Researcher: The target is a biotin/lipoyl-binding carrier protein from Micrococcaceae, possibly just one domain of it.

Target sequence: MAETIAADMGANVWKILVAPGDKVEEDDVFMILEAMKMEIPVTAEDSGTVLSIDVAEGDVVAPGQALIQFESE

Starting nanobody sequence: QVQLVESGGGLVQAGGSLRLSCAASGYTDSILAMGWFRQAPGKEREGVAAMFIESGKLLYADSVKGRFTISRDKGKNTVYLQMDSLKPEDTATYYCAAESLDEGDFFDMQWGQGTQVTVSS

Backbone model:
């Protein structure tokens, strides 16, 4: 099932830890965002495969903005 | 243009509790998140807890998870930090902070003056 992983809040994209085609398990970290000068890991809720990445390191994202397209298993 | 006023600091024995308060006033409609930072003498200021206003999402530093709880008054711009099971290493000046988006689409931080928390062993 394909789904969009979106930002919960305004933040900067600090580090992207996955690439398209990567397989992940529950609780694996897709990327780290930064807000309130704190690191915010964006994690997988289910195992699956990264389809695409909609942002780049250094981008500013808004609440609801797409980060990753993900095929959950 | 946003003023932050902290209260609730003090001296407490290890294992004890304190509740910090931070009231925001001024142009509060632009606030995206509020939270707490701390700085011990000779150390860098570190984030403790944050709350994102629209989503309600909460963040905690690993060192305080399960012991500290951030909350807010509904309909008011006041946030709280309930600190339980305090340890001497929690001794620091605690600062309220607010993050807002300024006119140039940059995140800007406003800081309170700080309140001292001292945990005796």
């Amino acid at each position: 099932m394909a789904e969009t992983i979106a930002a919960d809040m305004g933040a900067n994209v600090w580090k992207i830890l996955v690439a398209p085609g990567d397989k992940v398990e529950e609780d694996d970290v897709f990327m780290i965002l930064e807000a309130m000068k704190m690191e915010i890991p964006v994690t997988a809720e289910d195992s699956g495969t990264v389809l695409s990445i909609d942002v780049a390191e250094g981008d500013v994202v808004a609440p609801g903005q797409a980060l990753i397209q993900f095929e959950s298993e | 243009q946003v003023q932050l006023v902290e209260s609730g600091g003090g001296l407490v024995q290890a294992g004890g509790s304190l509740r910090l308060s931070c009231a925001a006033s001024g142009y509060t409609d632009s606030i995206l998140a509020m939270g707490w930072f701390r700085q011990a003498p000779g150390k860098e200021r570190e984030g403790v807890a944050a709350m994102f206003i629209e989503s309600g999402k909460l963040l905690y530093a690993d060192s305080v998870k399960g012991r500290f709880t951030i909350s807010r008054d509904k309909g008011k711009n006041t946030v709280y930090l309930q600190m339980d099971s305090l340890k001497p290493e929690d001794t620091a000046t605690y600062y309220c902070a607010a993050e807002s988006l300024d006119e140039g689409d940059f995140f800007d931080m406003q800081w309170g003056q700080g309140t001292q928390v001292t945990v005796s062993s």

Where is the site?

Modeller: It centres on the target's Met36 and Lys37 loop, flanked by Met38 and Ile40, with Asp8 to Ala11 and Val60 to Pro63 alongside. Numbering is sequential along each chain, not an antibody scheme. All structures and outcomes here come from computation, not from binding measurements. Each variant is compared with the reference, the best design so far.

Researcher: What about isoleucine in place of the nanobody's Met34 and phenylalanine in place of Leu59? Met34 grazes target Met36; Leu59, in CDR2, rests on target Met38 and Ile40.

Modeller: Predicted affinity holds steady, so the reference stays. Ile34 has no lasting contact, and Phe59 covers the same hydrophobic pair, apparently no better than leucine.

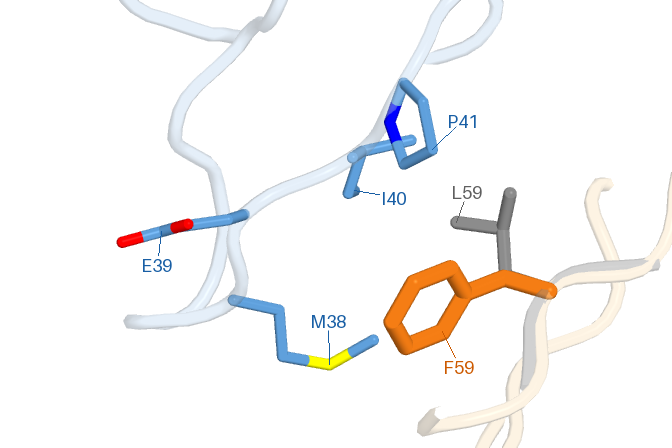
Phenylalanine in place of Leu59 near target Met38 and Ile40, with the old side chain gray, the new orange and target residues blue. Only one of the repeated predictions is pictured each time, with dashes for its possible hydrogen bonds; the text counts only contacts that most of the models share.

Researcher: And histidine in place of Lys57, with glycine in place of Phe107? Lys57 forms a salt bridge with target Asp8 and touches Met9; Phe107, in CDR3, covers target Gly10, Ala11 and Val60.

Modeller: There is little change in predicted affinity, and neither is kept. His57 touches both partners without the bridge. Gly107 loses contact, but the binder's Phe106 reaches target Gly10 and Val60, perhaps compensating.

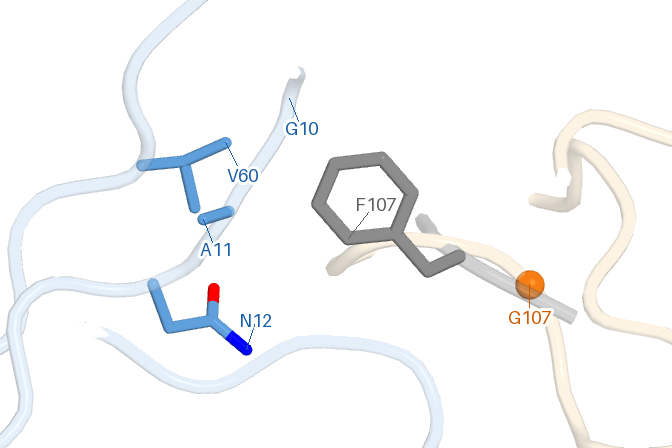
Glycine in place of Phe107, beside target Gly10, Ala11 and Val60.

Researcher: Suppose methionine goes in place of Gly35, which skims target Met36, and arginine in place of Lys57, the partner of target Asp8.

Modeller: The pair leaves predicted affinity level and is dropped. The pose shifts: Met35 meets target Met9, while Arg57 bridges to Asp8 and hydrogen-bonds to the Pro41 backbone. Lost contacts with target Met36 and Lys37 may offset those gains.

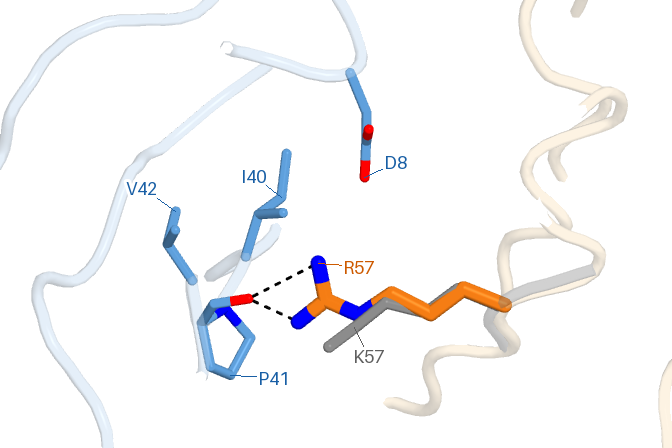
Arginine in place of Lys57, near target Asp8 and Pro41.

Researcher: What of leucine in place of Phe107, over target Gly10, Ala11 and Val60?

Modeller: Predicted affinity rises, making this the reference. Leu107 retains target Ala11 and Val60 but gives up Gly10. A smaller hydrophobic group may sit more comfortably, though the contacts alone don't explain the gain.

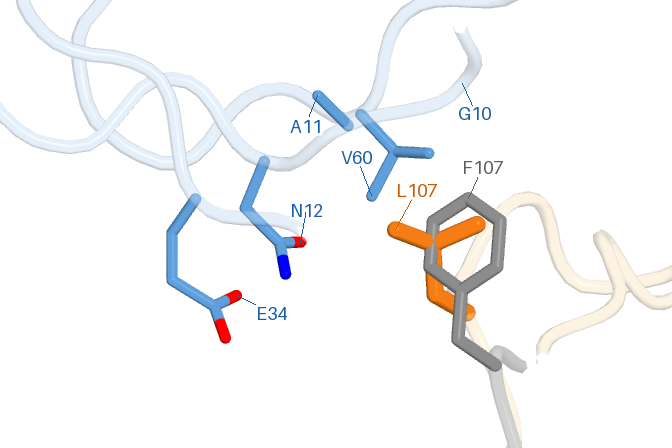
Leucine in place of Phe107, beside target Ala11 and Val60.

Researcher: How about asparagine in place of Leu32 and tyrosine in place of Glu54? Leu32, in CDR1, brushes target Gly10; Glu54, in CDR2, lies against target Pro63.

Modeller: Together they make predicted affinity rise, and both carry forward. Asn32 hydrogen-bonds to the backbone of target Gly10, and Tyr54 stays on Pro63. Glycine leaves its backbone accessible to an amide, and aromatic rings suit proline, so either edit could be responsible.

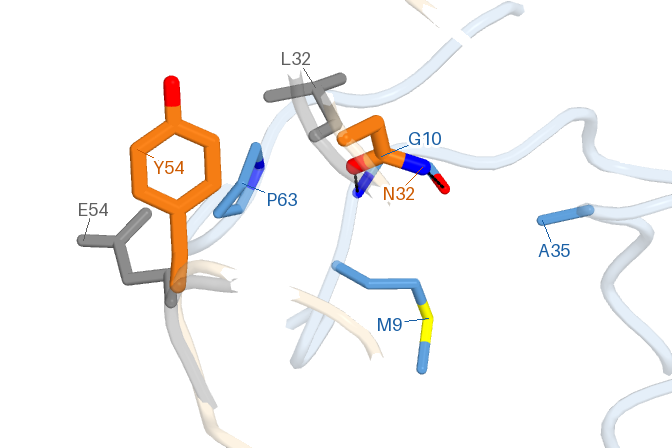
Asparagine in place of Leu32 and tyrosine in place of Glu54, with target Gly10 and Pro63.

Researcher: Consider arginine in place of Glu99. This CDR3 glutamate contacts target Ala35 and Met36, hydrogen-bonding to the latter's backbone.

Modeller: Predicted affinity falls sharply, and the edit is rejected. No reliable pose emerges. Glutamate can accept a hydrogen bond from a backbone amide, which the longer, positive arginine cannot, and that probably matters.

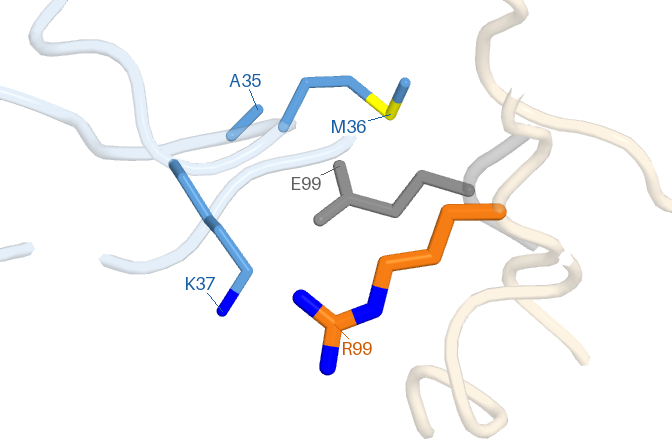
Arginine in place of Glu99, with target Ala35, Met36 and Lys37.

Researcher: What about arginine in place of Lys57 on its own? In this reference, the lysine touches only target Met9.

Modeller: A rise in predicted affinity makes this the new reference. Arg57 keeps target Met9 and restores the Asp8 salt bridge, plausibly because its broad guanidinium group pairs well with a carboxylate. The earlier, neutral result involved Met35 and a different background.

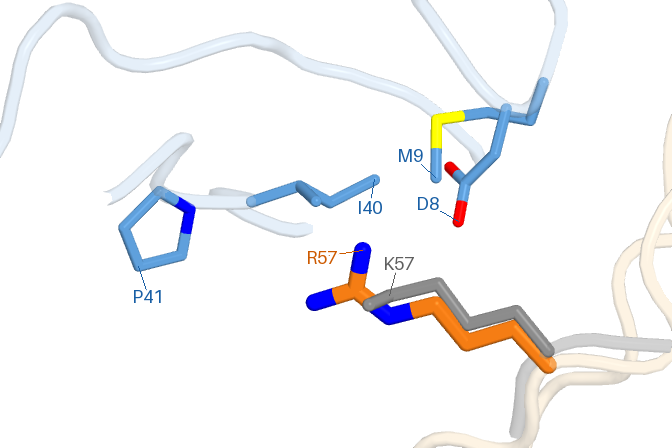
Arginine in place of Lys57, beside target Asp8 and Met9.

Researcher: And threonine in place of Leu58, a CDR2 residue with no consistent target contact?

Modeller: Predicted affinity hardly moves, so leucine stays. Thr58 is also off the interface. The binder's Phe106 takes over target Gly10 and Ala11 from Leu107, with no evident benefit.

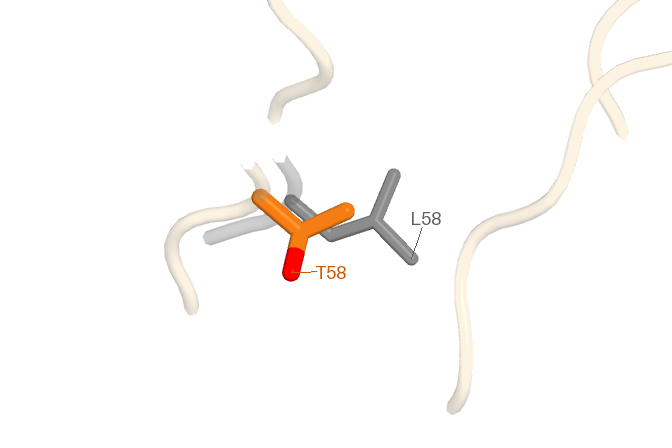
Threonine in place of Leu58, with no target residue close enough to draw.

Researcher: Met109, in CDR3, leans on target Met36 and Lys37. What does leucine in place of Met109 do?

Modeller: It leaves predicted affinity about the same and isn't adopted. Leu109 touches only target Lys37, suggesting that this position's contact with Met36 is dispensable.

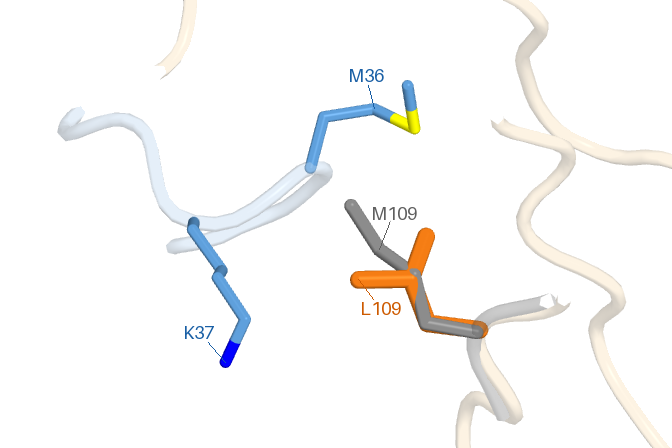
Leucine in place of Met109, near target Met36 and Lys37.

Researcher: What about leucine in place of Phe52? That CDR2 ring touches target Met9, Ala35, Met36 and Ile40.

Modeller: Predicted affinity falls a long way, so phenylalanine remains. Leu52 reaches only target Met9. The broad ring seems to span a hydrophobic patch that leucine cannot cover.

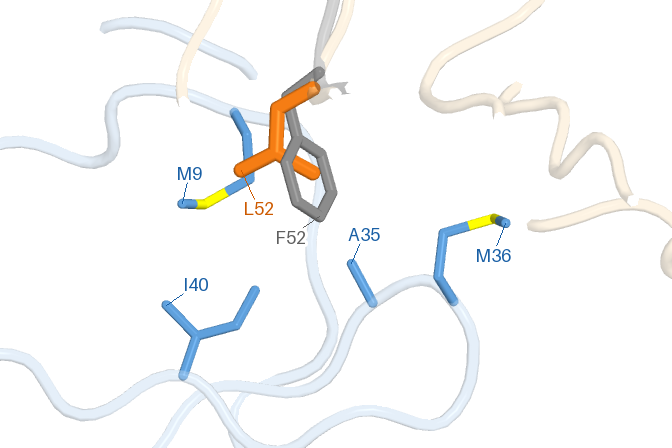
Leucine in place of Phe52, among target Met9, Ala35, Met36 and Ile40.

Researcher: And tyrosine in place of Leu59, against target Met38 and Ile40?

Modeller: The reference stands, with predicted affinity essentially unchanged. Tyr59 keeps target Met38 and loses Ile40. As with phenylalanine, a ring appears tolerated without adding anything.

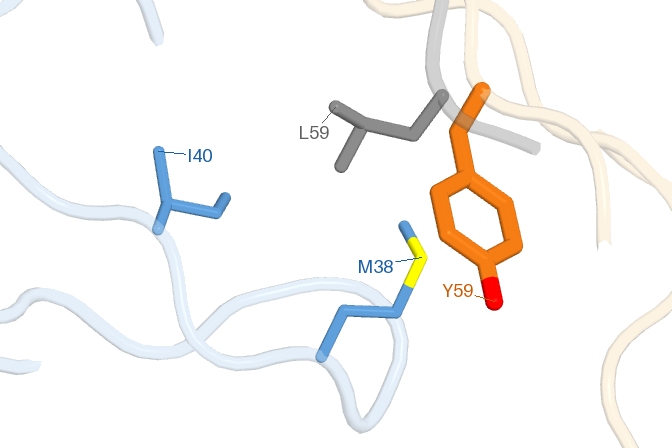
Tyrosine in place of Leu59, near target Met38 and Ile40.

Researcher: How does arginine in place of Glu99 fare in this reference? The glutamate retains its contacts with target Ala35 and Met36, and lies near the similarly charged target Glu34.

Modeller: Again predicted affinity falls steeply, and Glu99 stays. Arg99 merely brushes target Met36. The backbone hydrogen bond and close fit appear to outweigh any relief from charge repulsion.

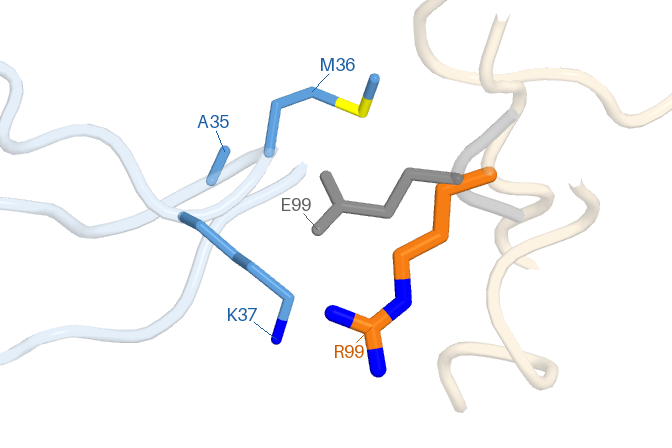
Arginine in place of Glu99, beside target Ala35 and Met36.

Researcher: Take leucine in place of Tyr54, which rests on target Pro63, and asparagine in place of Phe106, which grazes target Val60.

Modeller: Predicted affinity is much as before, and neither is retained. Leu54 still meets target Pro63, while Asn106 has no stable contact. Neither ring looks essential.

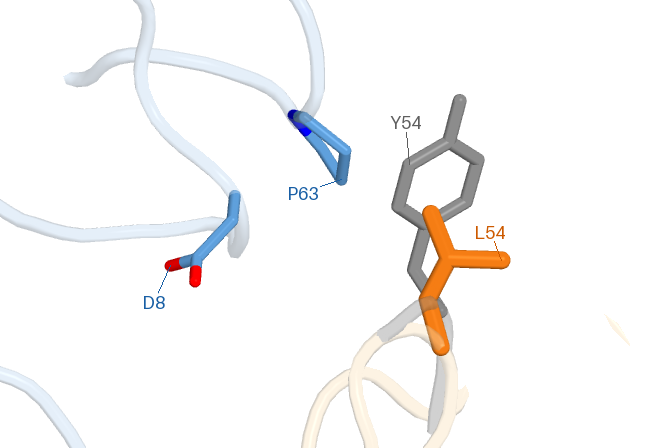
Leucine in place of Tyr54, near target Asp8 and Pro63.

Researcher: What about valine in place of Ala33 and isoleucine in place of Asp105? Ala33, in CDR1, sits against target Met36; Asp105, in CDR3, scarcely reaches target Val60.

Modeller: A large fall in predicted affinity rules the pair out. Val33 still touches target Met36, but the binder's Ala50 and Phe52 lose it, and Ile105 makes no steady contact. Valine may crowd the methionine's pocket, although the two edits aren't separated.

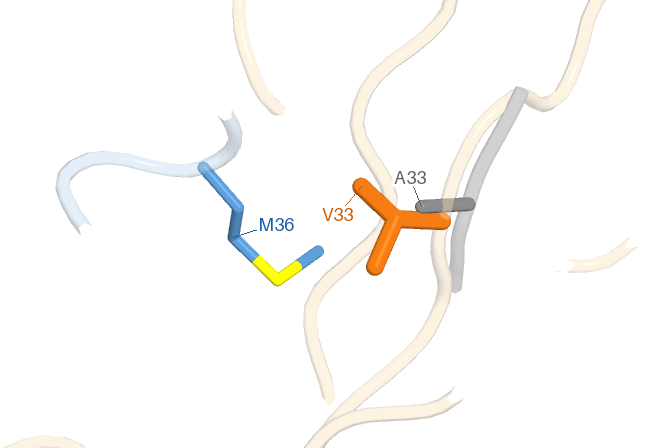
Valine in place of Ala33, against target Met36.

Researcher: And tyrosine in place of Gly35, which only skims target Met36?

Modeller: Predicted affinity falls heavily, so glycine remains. There is no dependable pose to inspect. A rigid ring probably takes space that the target's loop needs; even flexible methionine here came with a shifted pose.

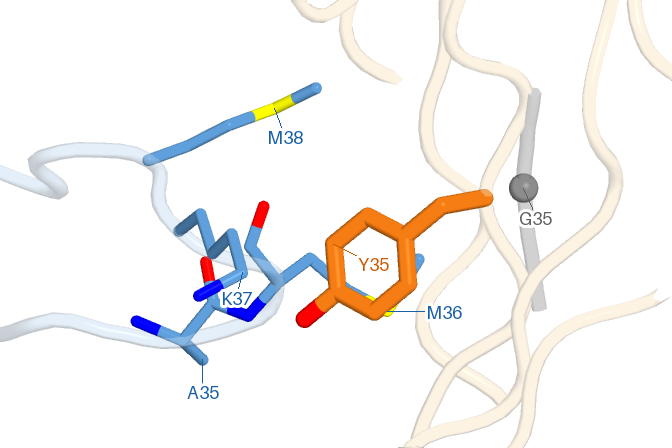
Tyrosine in place of Gly35, laid onto the reference pose near target Met36 and Lys37.

Researcher: Consider asparagine in place of Phe106, at the edge of target Val60, with glutamate in place of Met109, on target Met36 and Lys37.

Modeller: Predicted affinity falls, and both are discarded. Asn106 has no lasting contact, and Glu109 trades its packing for a salt bridge with target Lys37. Since Asn106 appeared in a neutral pair, I suspect the cost of putting charge beside a hydrophobic patch, but that is unproven.

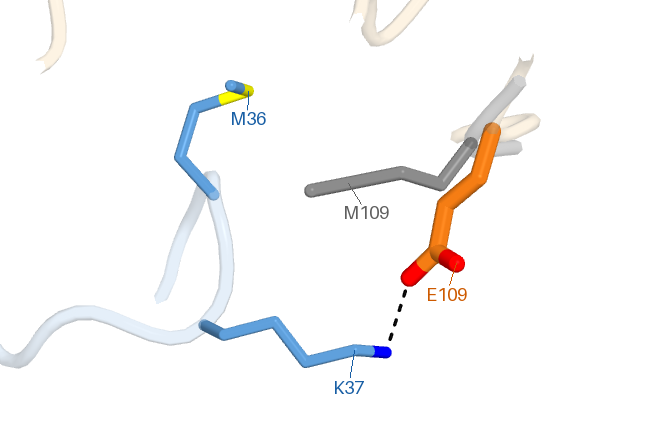
Glutamate in place of Met109, near target Met36 and Lys37.

Researcher: What about lysine in place of Ser55 and isoleucine in place of Glu99? Ser55, in CDR2, hydrogen-bonds to the backbone of target Asp8, as Glu99 does to that of Met36.

Modeller: The fall in predicted affinity is large, and the reference holds. Lys55 hardly reaches target Asp8, and Ile99 touches Met36 without bonding. Losing both hydrogen bonds is the likely cause, though their shares are unknown.

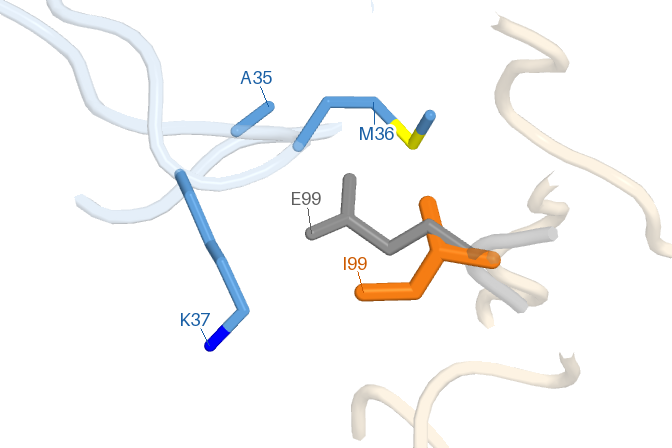
Isoleucine in place of Glu99, beside target Ala35 and Met36.

Researcher: And phenylalanine in place of Ile53, in CDR2, with isoleucine in place of Ser100, in CDR3? Neither original residue consistently touches the target.

Modeller: Predicted affinity rises, and this becomes the reference. Neither new residue makes steady contact, but the binder's Tyr54 gains target Asp8 and Gly64. The edits may reshape the loops indirectly, and neither can be credited alone.

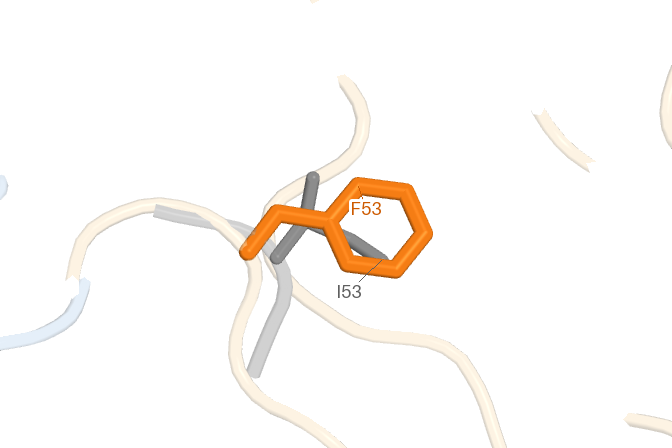
Phenylalanine in place of Ile53, with no target residue close enough to draw.

Researcher: Which design is best overall?

Modeller: That one, carrying Asn32, Phe53, Tyr54, Arg57, Ile100 and Leu107. Its predicted affinity is far above the start's, with moderate confidence in the modelled interface.

Final sequence: QVQLVESGGGLVQAGGSLRLSCAASGYTDSINAMGWFRQAPGKEREGVAAMFFYSGRLLYADSVKGRFTISRDKGKNTVYLQMDSLKPEDTATYYCAAEILDEGDFLDMQWGQGTQVTVSS

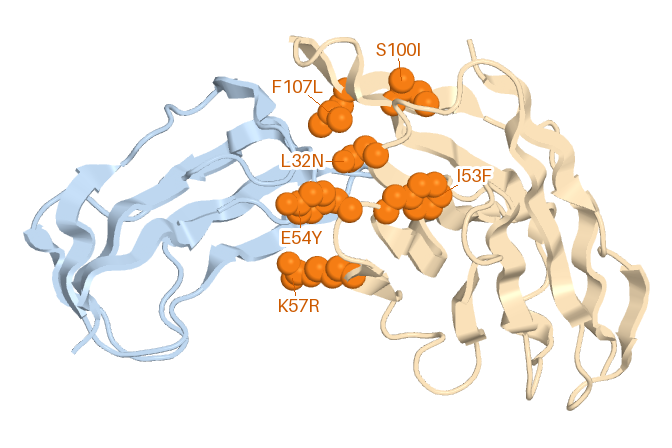
The final complex, with the target pale blue, the binder pale orange and side chains that differ from the start as orange spheres.

Researcher: So what does this target want from a binder?

Modeller: The predictions favor a close fit around target Met36, with the binder's Phe52 spanning the hydrophobic patch, Glu99 bonding to the backbone, and small residues at 33 and 35. Around that core, they favor arginine at 57 for target Asp8, leucine at 107 for target Ala11, and uncharged, hydrophobic side chains at 54, 59 and 109. Polar Asn32 and Ser55 supply backbone hydrogen bonds, though neither is tested alone. The predictions argue against trading the ring at 52 for leucine, replacing Glu99, putting a ring at 35, and probably exchanging packing at 109 for a charge.